Nanobody design against the ribosomal silencing factor RsfS from Spirochaetota

Target sequence: MEKLISDLVSLINEKSGENLKVYDVSEITTITKFVFIVTANSNIHAQSLTKYVTDALLENNYGQYLMSKNVETNNPWILVDASDIIFHIFEAESREFYNLEKLYIRGTCLV

Starting nanobody, numbered sequentially along the chain: DVQLVESGGGSVQAGGSLRLSCAASGRTSSIYFVAWFRQAPGKEREFVVAILRRDGLTSYADSVKGRFTISVDNAKDTVYLQMNSLKPEDTAVYYCAAPVKQPNSYSLREYWGLGTQVTVSS

Predicted starting complex, target first:
């Protein structure tokens, strides 16, 4: 798990994800363990990040959570839910508007 | 699709209480979280409180912490906002909003209610 989280952080940064935050929420909820929140700079970038993340999860035996799903053309907020690992991929305006990070502030910020 | 209908707004004196409801219909099992926003005349719409449907985590704006409480009744697909110790500064139209998971997609789309007026007199 620790190596996978580190590899995912490196992947997202390599693919130019902006303002990446990663929270360990295992002490505040039992439904998931790690939450990634990242900003994409365009719809195409959001689709690309989603593909990279889902490919990495497939390679690490999370395929059962990822079934055949598409990314719509205008996607200000993308959610990839792999049970123990959740990704939120936002366009910047949507991320600021919902202030989703505040839900997880009682967890541990890893990045 | 999801429809959201707010109710429970009205006029009260400062120090009073109101309870708002946000009733959801349609694909309610696909609602990811529910948030309340408010907009006072001449101001931008601002975040008030949210509840994450999946695990019940909540987030409150600093201006309402300790005075407002969000809760959910999953049997009725309804979210409540209990507003206590109301101040004139709480006067606004209150909106509920819900990001909803789309079928066969990683995308969330947001749906909004039409709003309910809350007026707090000094």

All structures and effects described here came from computational prediction, and none was measured.

1. D55K, in CDR2, was predicted to destabilize the complex severely. The aspartate had rested against target T29 and I31, whereas the lysine reached only I31. Binder Y32 also lost its contacts with target W77 and H88, including a hydrogen bond. A long, positive side chain may fit poorly beside the binder's own R54. The starting sequence remained the working design.

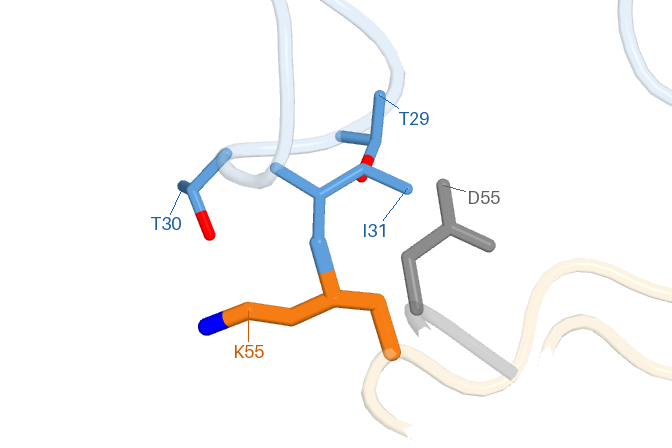
D55K beside target T29, T30 and I31, with the old side chain in gray, the new one in orange and target residues in blue. Dashes in these pictures mark polar contacts in a single prediction; the text counts only contacts that most of the models share.

2. Y106R, in CDR3, gave a far poorer predicted binder and was discarded. The tyrosine had lain against target T50, T54, K69, L79 and V80, while its backbone hydrogen-bonded to those of N70 and L79. The mutant could not be placed reliably, leaving no new contacts to interpret. A flexible, charged side chain is probably a poor substitute for a ring on this partly nonpolar surface.

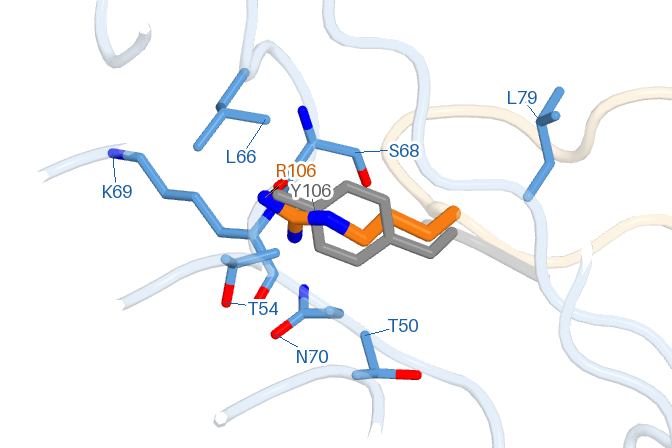
Y106R among target T50, T54, K69, N70 and L79.

3. T58L, in CDR2, left predicted binding essentially unchanged. Both threonine and leucine only grazed target L103, so the added hydrophobic bulk apparently had little to bury itself against. The working design kept T58.

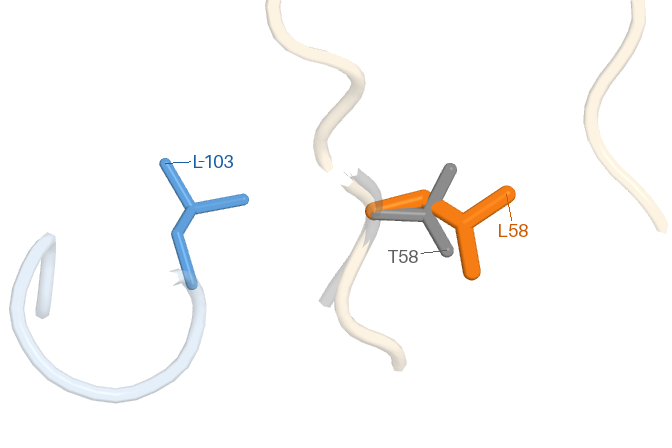
T58L near target L103.

4. R109Y, in CDR3, was computed to be roughly neutral and was not adopted. The arginine's salt bridge to target E72 gave way to a glancing contact with N75. Binder L108 gained a hydrogen bond to target N75, while binder S105 and Y106 lost theirs to N70. The salt bridge therefore seemed dispensable.

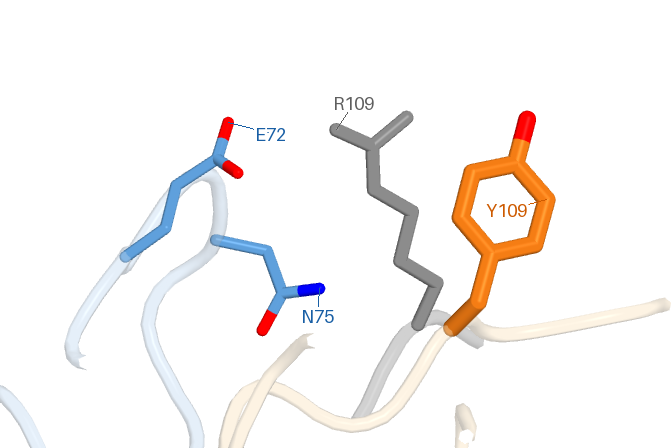
R109Y with target E72 and N75.

5. Y106T was computed to be highly unfavorable, and the tyrosine stayed. As with arginine, the predicted binding mode was too uncertain to analyze. Threonine is short and branched, and presumably could not span the surface that the ring covered from target T50 and T54 to L79 and V80.

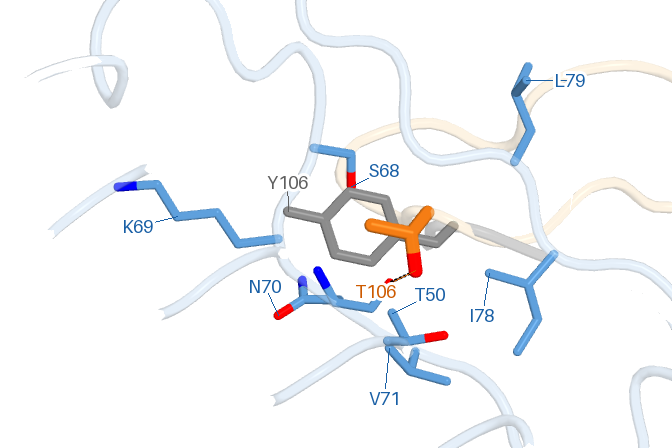
Y106T near target T50, K69, N70 and L79.

6. Y106N was expected to hurt binding greatly and was also dropped. The asparagine preserved the backbone pairing with target N70 and L79, touched S68 and V80, and hydrogen-bonded to the S68 backbone. However, it lost the packing on target T50, T54, K69 and L79, and the contacts of binder Y32 shifted. Backbone pairing alone did not appear sufficient without a large ring to cover this patch.

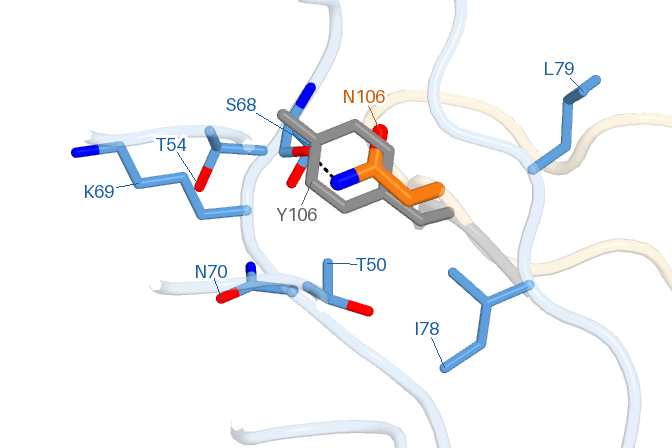
Y106N among target T50, T54, S68, N70 and L79.

7. With S59Y, in CDR2, predicted binding improved. The tyrosine met the same target residues as the serine, K102 and L103, but a ring can cover more of the leucine and of the lysine's aliphatic stem. That probably outweighed the losses elsewhere, which included the salt bridge from binder D62 to target K102. This mutant became the working design.

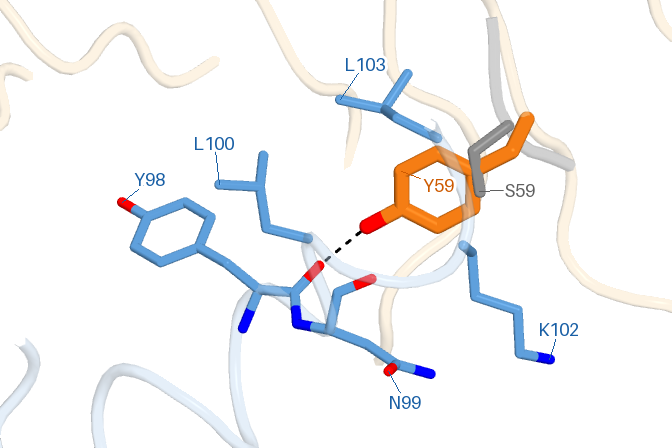
S59Y beside target N99, K102 and L103.

8. Y59Q reduced predicted binding, so Y59 was retained. Glutamine still reached target K102 and L103, although binder P99 lost contact with target Y98. Since serine, glutamine and tyrosine all touched the same residues, the advantage of tyrosine likely lay in its broad, flat surface.

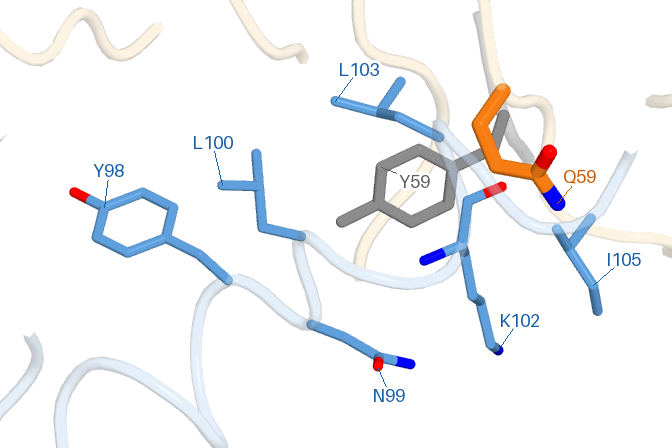
Y59Q beside target Y98, K102 and L103.

9. Y32F, in CDR1, was computed to be unfavorable and was not kept. Phenylalanine preserved the packing on target W77, L79 and H88 but could not form the hydrogen bond to H88. Because the side chains differ only by a hydroxyl, that group appeared useful here. A new hydrogen bond from binder S107 to target N75 did not compensate.

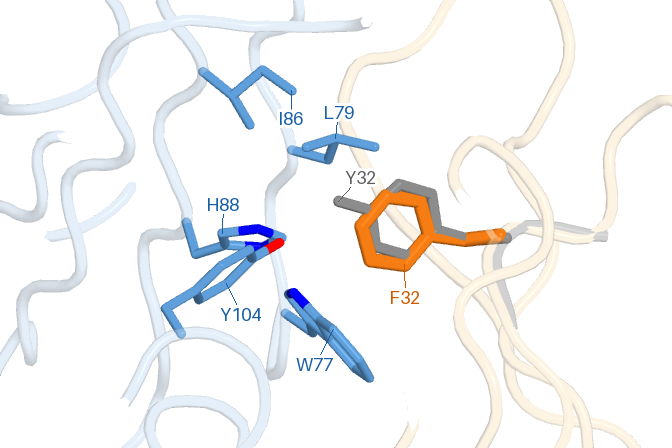
Y32F with target W77, L79 and H88.

10. P99L, in CDR3, was predicted to stabilize the complex. Like the proline, the leucine sat against target W77 and Y98, and its longer nonpolar side chain may have filled the space by these rings better. Removing proline may also have let the loop adjust: binder Y106 gained packing on target M67 and N70 and a hydrogen bond to the M67 backbone, while losing its backbone pairing with N70. L99 joined Y59 in the working design.

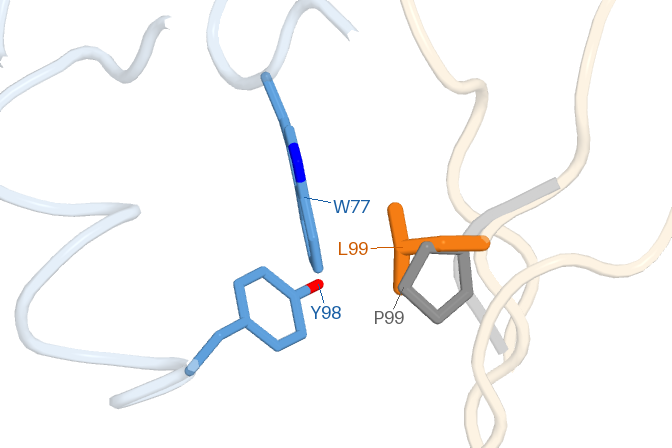
P99L against target W77 and Y98.

11. S107T, in CDR3, made no appreciable difference to predicted binding. Threonine maintained the serine's hydrogen bond to target N75 and added contact with E72, while binder Y106 stopped packing on target N70. Either small hydroxyl side chain seemed adequate, and the working design kept serine.

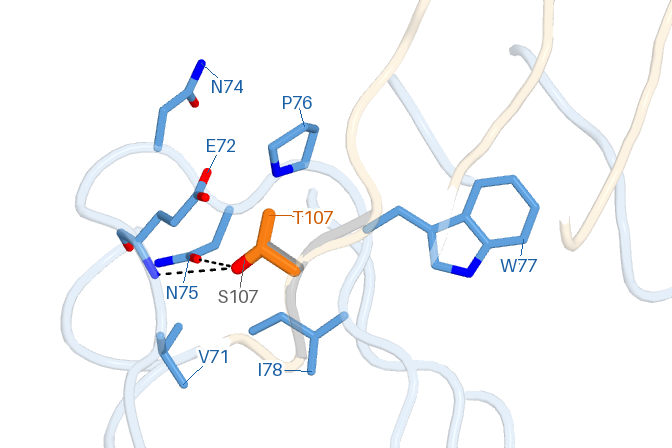
S107T near target E72, N75 and W77.

12. Y32H produced a much poorer predicted binder and was set aside. In the working design the tyrosine lay against target L79 and H88, by then without the hydrogen bond, whereas histidine touched only L79. The smaller, more polar ring probably covered this surface less well. Hydrogen bonding and a salt bridge regained between CDR3 and target E72 did not offset the loss.

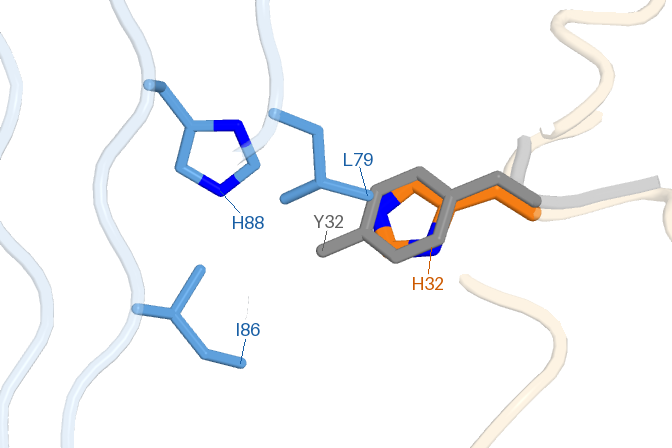
Y32H with target L79, I86 and H88.

13. D55K, now in the design carrying Y59 and L99, was again expected to hurt substantially and was discarded. The lysine only brushed target T29 and I31, where aspartate had packed. Polar contacts returned elsewhere, including the salt bridge from binder D62 to target K102, to no avail. The repeated result suggested a local preference for the short acidic side chain, though size and charge were not tested separately.

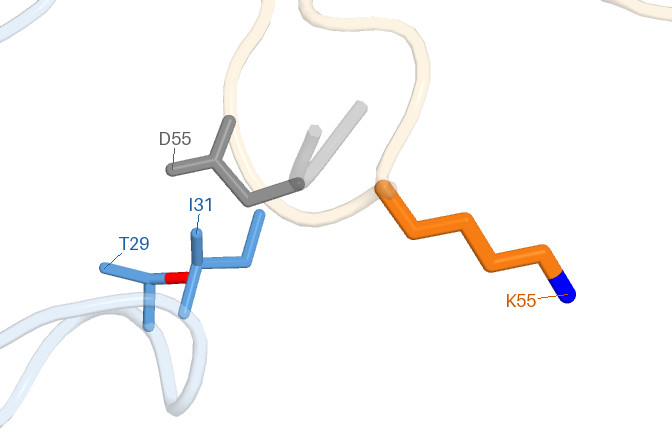
D55K beside target T29 and I31.

14. Y106F was predicted to destabilize the complex, and Y106 was retained. Phenylalanine kept the packing on target T50, T54, L79 and V80, but exchanged M67 and N70 for L66 and K69 and lost the hydrogen bond to the M67 backbone. The penalty was milder than those of arginine, threonine and asparagine in the starting design. This suggested that the ring supplied most of the benefit and the hydroxyl added to it.

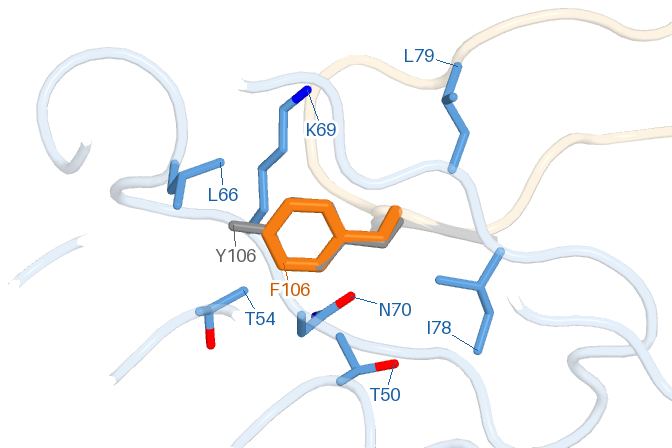
Y106F among target T50, T54, L66, K69 and L79.

15. F33Y, in CDR1, gave a better predicted binder. The ring stayed against target W77 and Y98, and the added hydroxyl allowed a hydrogen bond to the Y98 backbone, a plausible source of the gain. Contact with target L100 passed from this residue to binder L52. Binder Y32 also regained target W77, while binder Y106 stopped packing on M67 and N70. Y33 was carried into the working design alongside Y59 and L99.

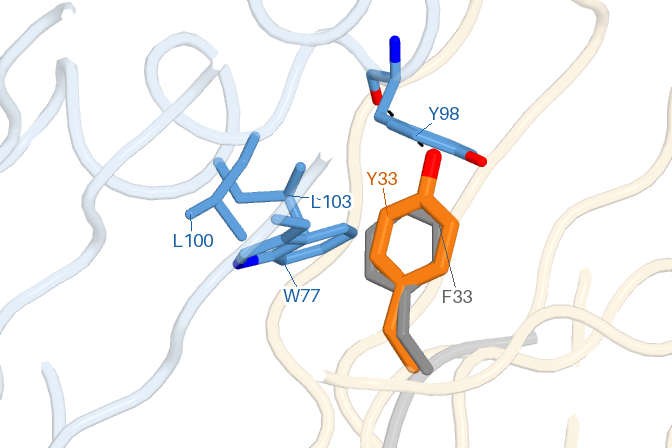
F33Y with target W77, Y98, L100 and L103.

16. After S105N, in CDR3, predicted binding was about the same. The serine had touched target E72, and asparagine added contact with V71 and a hydrogen bond to the E72 backbone. These additions may merely have replaced interactions with water along this polar loop. The replacement was not adopted.

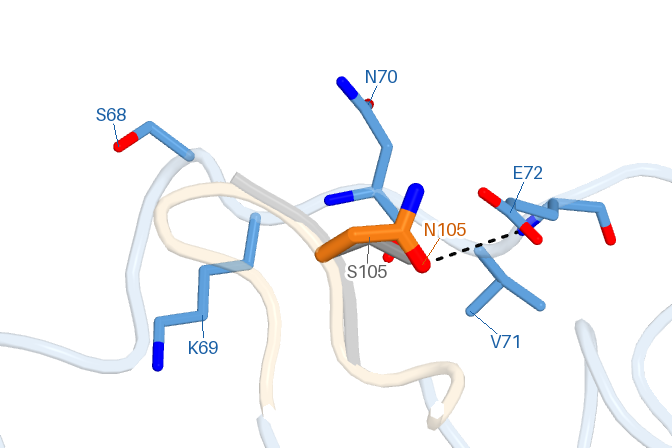
S105N beside target V71 and E72.

17. L57Y, in CDR2, reduced predicted binding, and the leucine stayed. It had nestled against target I28, L103 and Y104, whereas tyrosine contacted only L103. Nearby, binder L52 lost target Y104 and binder D55 lost target T29, although binder R54 gained contacts around target D81, S83 and I86. The rigid ring seemed to fit this hydrophobic site badly and to shift the loop.

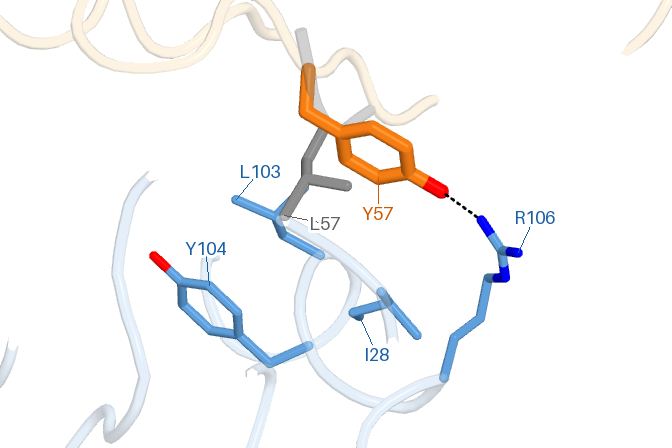
L57Y near target I28, L103 and Y104.

18. E110F, in CDR3, was computed to be strongly unfavorable and was not kept. The glutamate's hydrogen bond to target Y98 was replaced by ring packing on the same residue. Binder Y32 lost contact with target W77, and binder Y33 no longer packed on W77 or Y98. The bulky replacement probably both removed a useful hydrogen bond acceptor and disturbed the neighboring aromatic cluster.

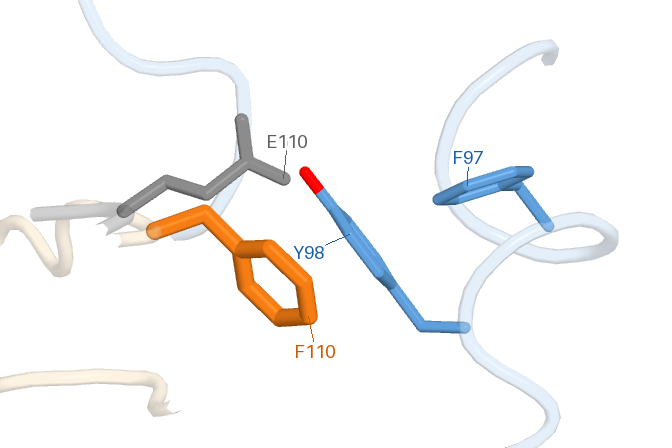
E110F with target F97 and Y98.

The best design overall combined F33Y, S59Y and P99L. It was a far better predicted binder than the starting nanobody, and its interface was modelled with confidence.

Final sequence: DVQLVESGGGSVQAGGSLRLSCAASGRTSSIYYVAWFRQAPGKEREFVVAILRRDGLTYYADSVKGRFTISVDNAKDTVYLQMNSLKPEDTAVYYCAALVKQPNSYSLREYWGLGTQVTVSS

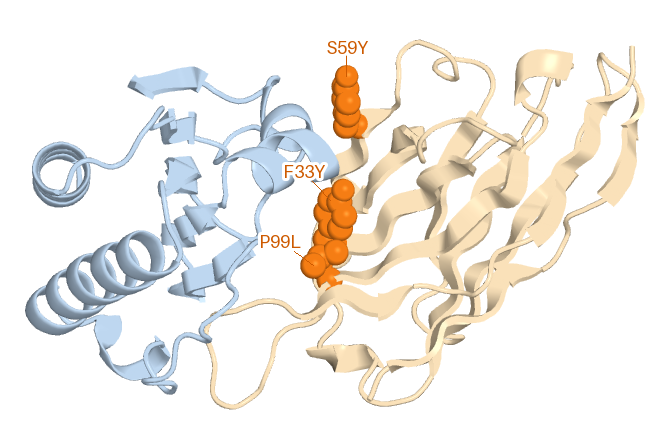
The final complex, with the target in pale blue, the binder in pale orange and the side chains that differ from the start as orange spheres.

Against RsfS, the predictions favored close packing on target W77 and Y98, supported by well-placed hydrogen bonds. On the binder, this meant leucine at 99, tyrosine at 33 to reach the Y98 backbone, and glutamate at 110 to bond with Y98. Tyrosine was also preferred at binder 32, against target L79 and H88, and at 59, against K102 and L103. Binder 106 needed an aromatic ring, preferably tyrosine, over target T50, T54 and V80. In CDR2, leucine at 57 suited target I28, L103 and Y104, and aspartate at 55 suited T29 and I31.

Other contacts were present but never tested by replacement. These included the backbone pairing of binder L108 with target W77, the salt bridge from binder R54 to target D81, and the packing of framework F37 and W112 on target F97. Binder positions 58, 105, 107 and 109 tolerated the replacements tried but showed no predicted gain.

The predictions argued against small or charged side chains at binder 106, lysine at 55, histidine at 32, serine or glutamine at 59, and removing the tyrosine hydroxyl at 32, 33 or 106. They also disfavored the rings tried at 57 and 110, where the added bulk came with a loss of neighboring contacts.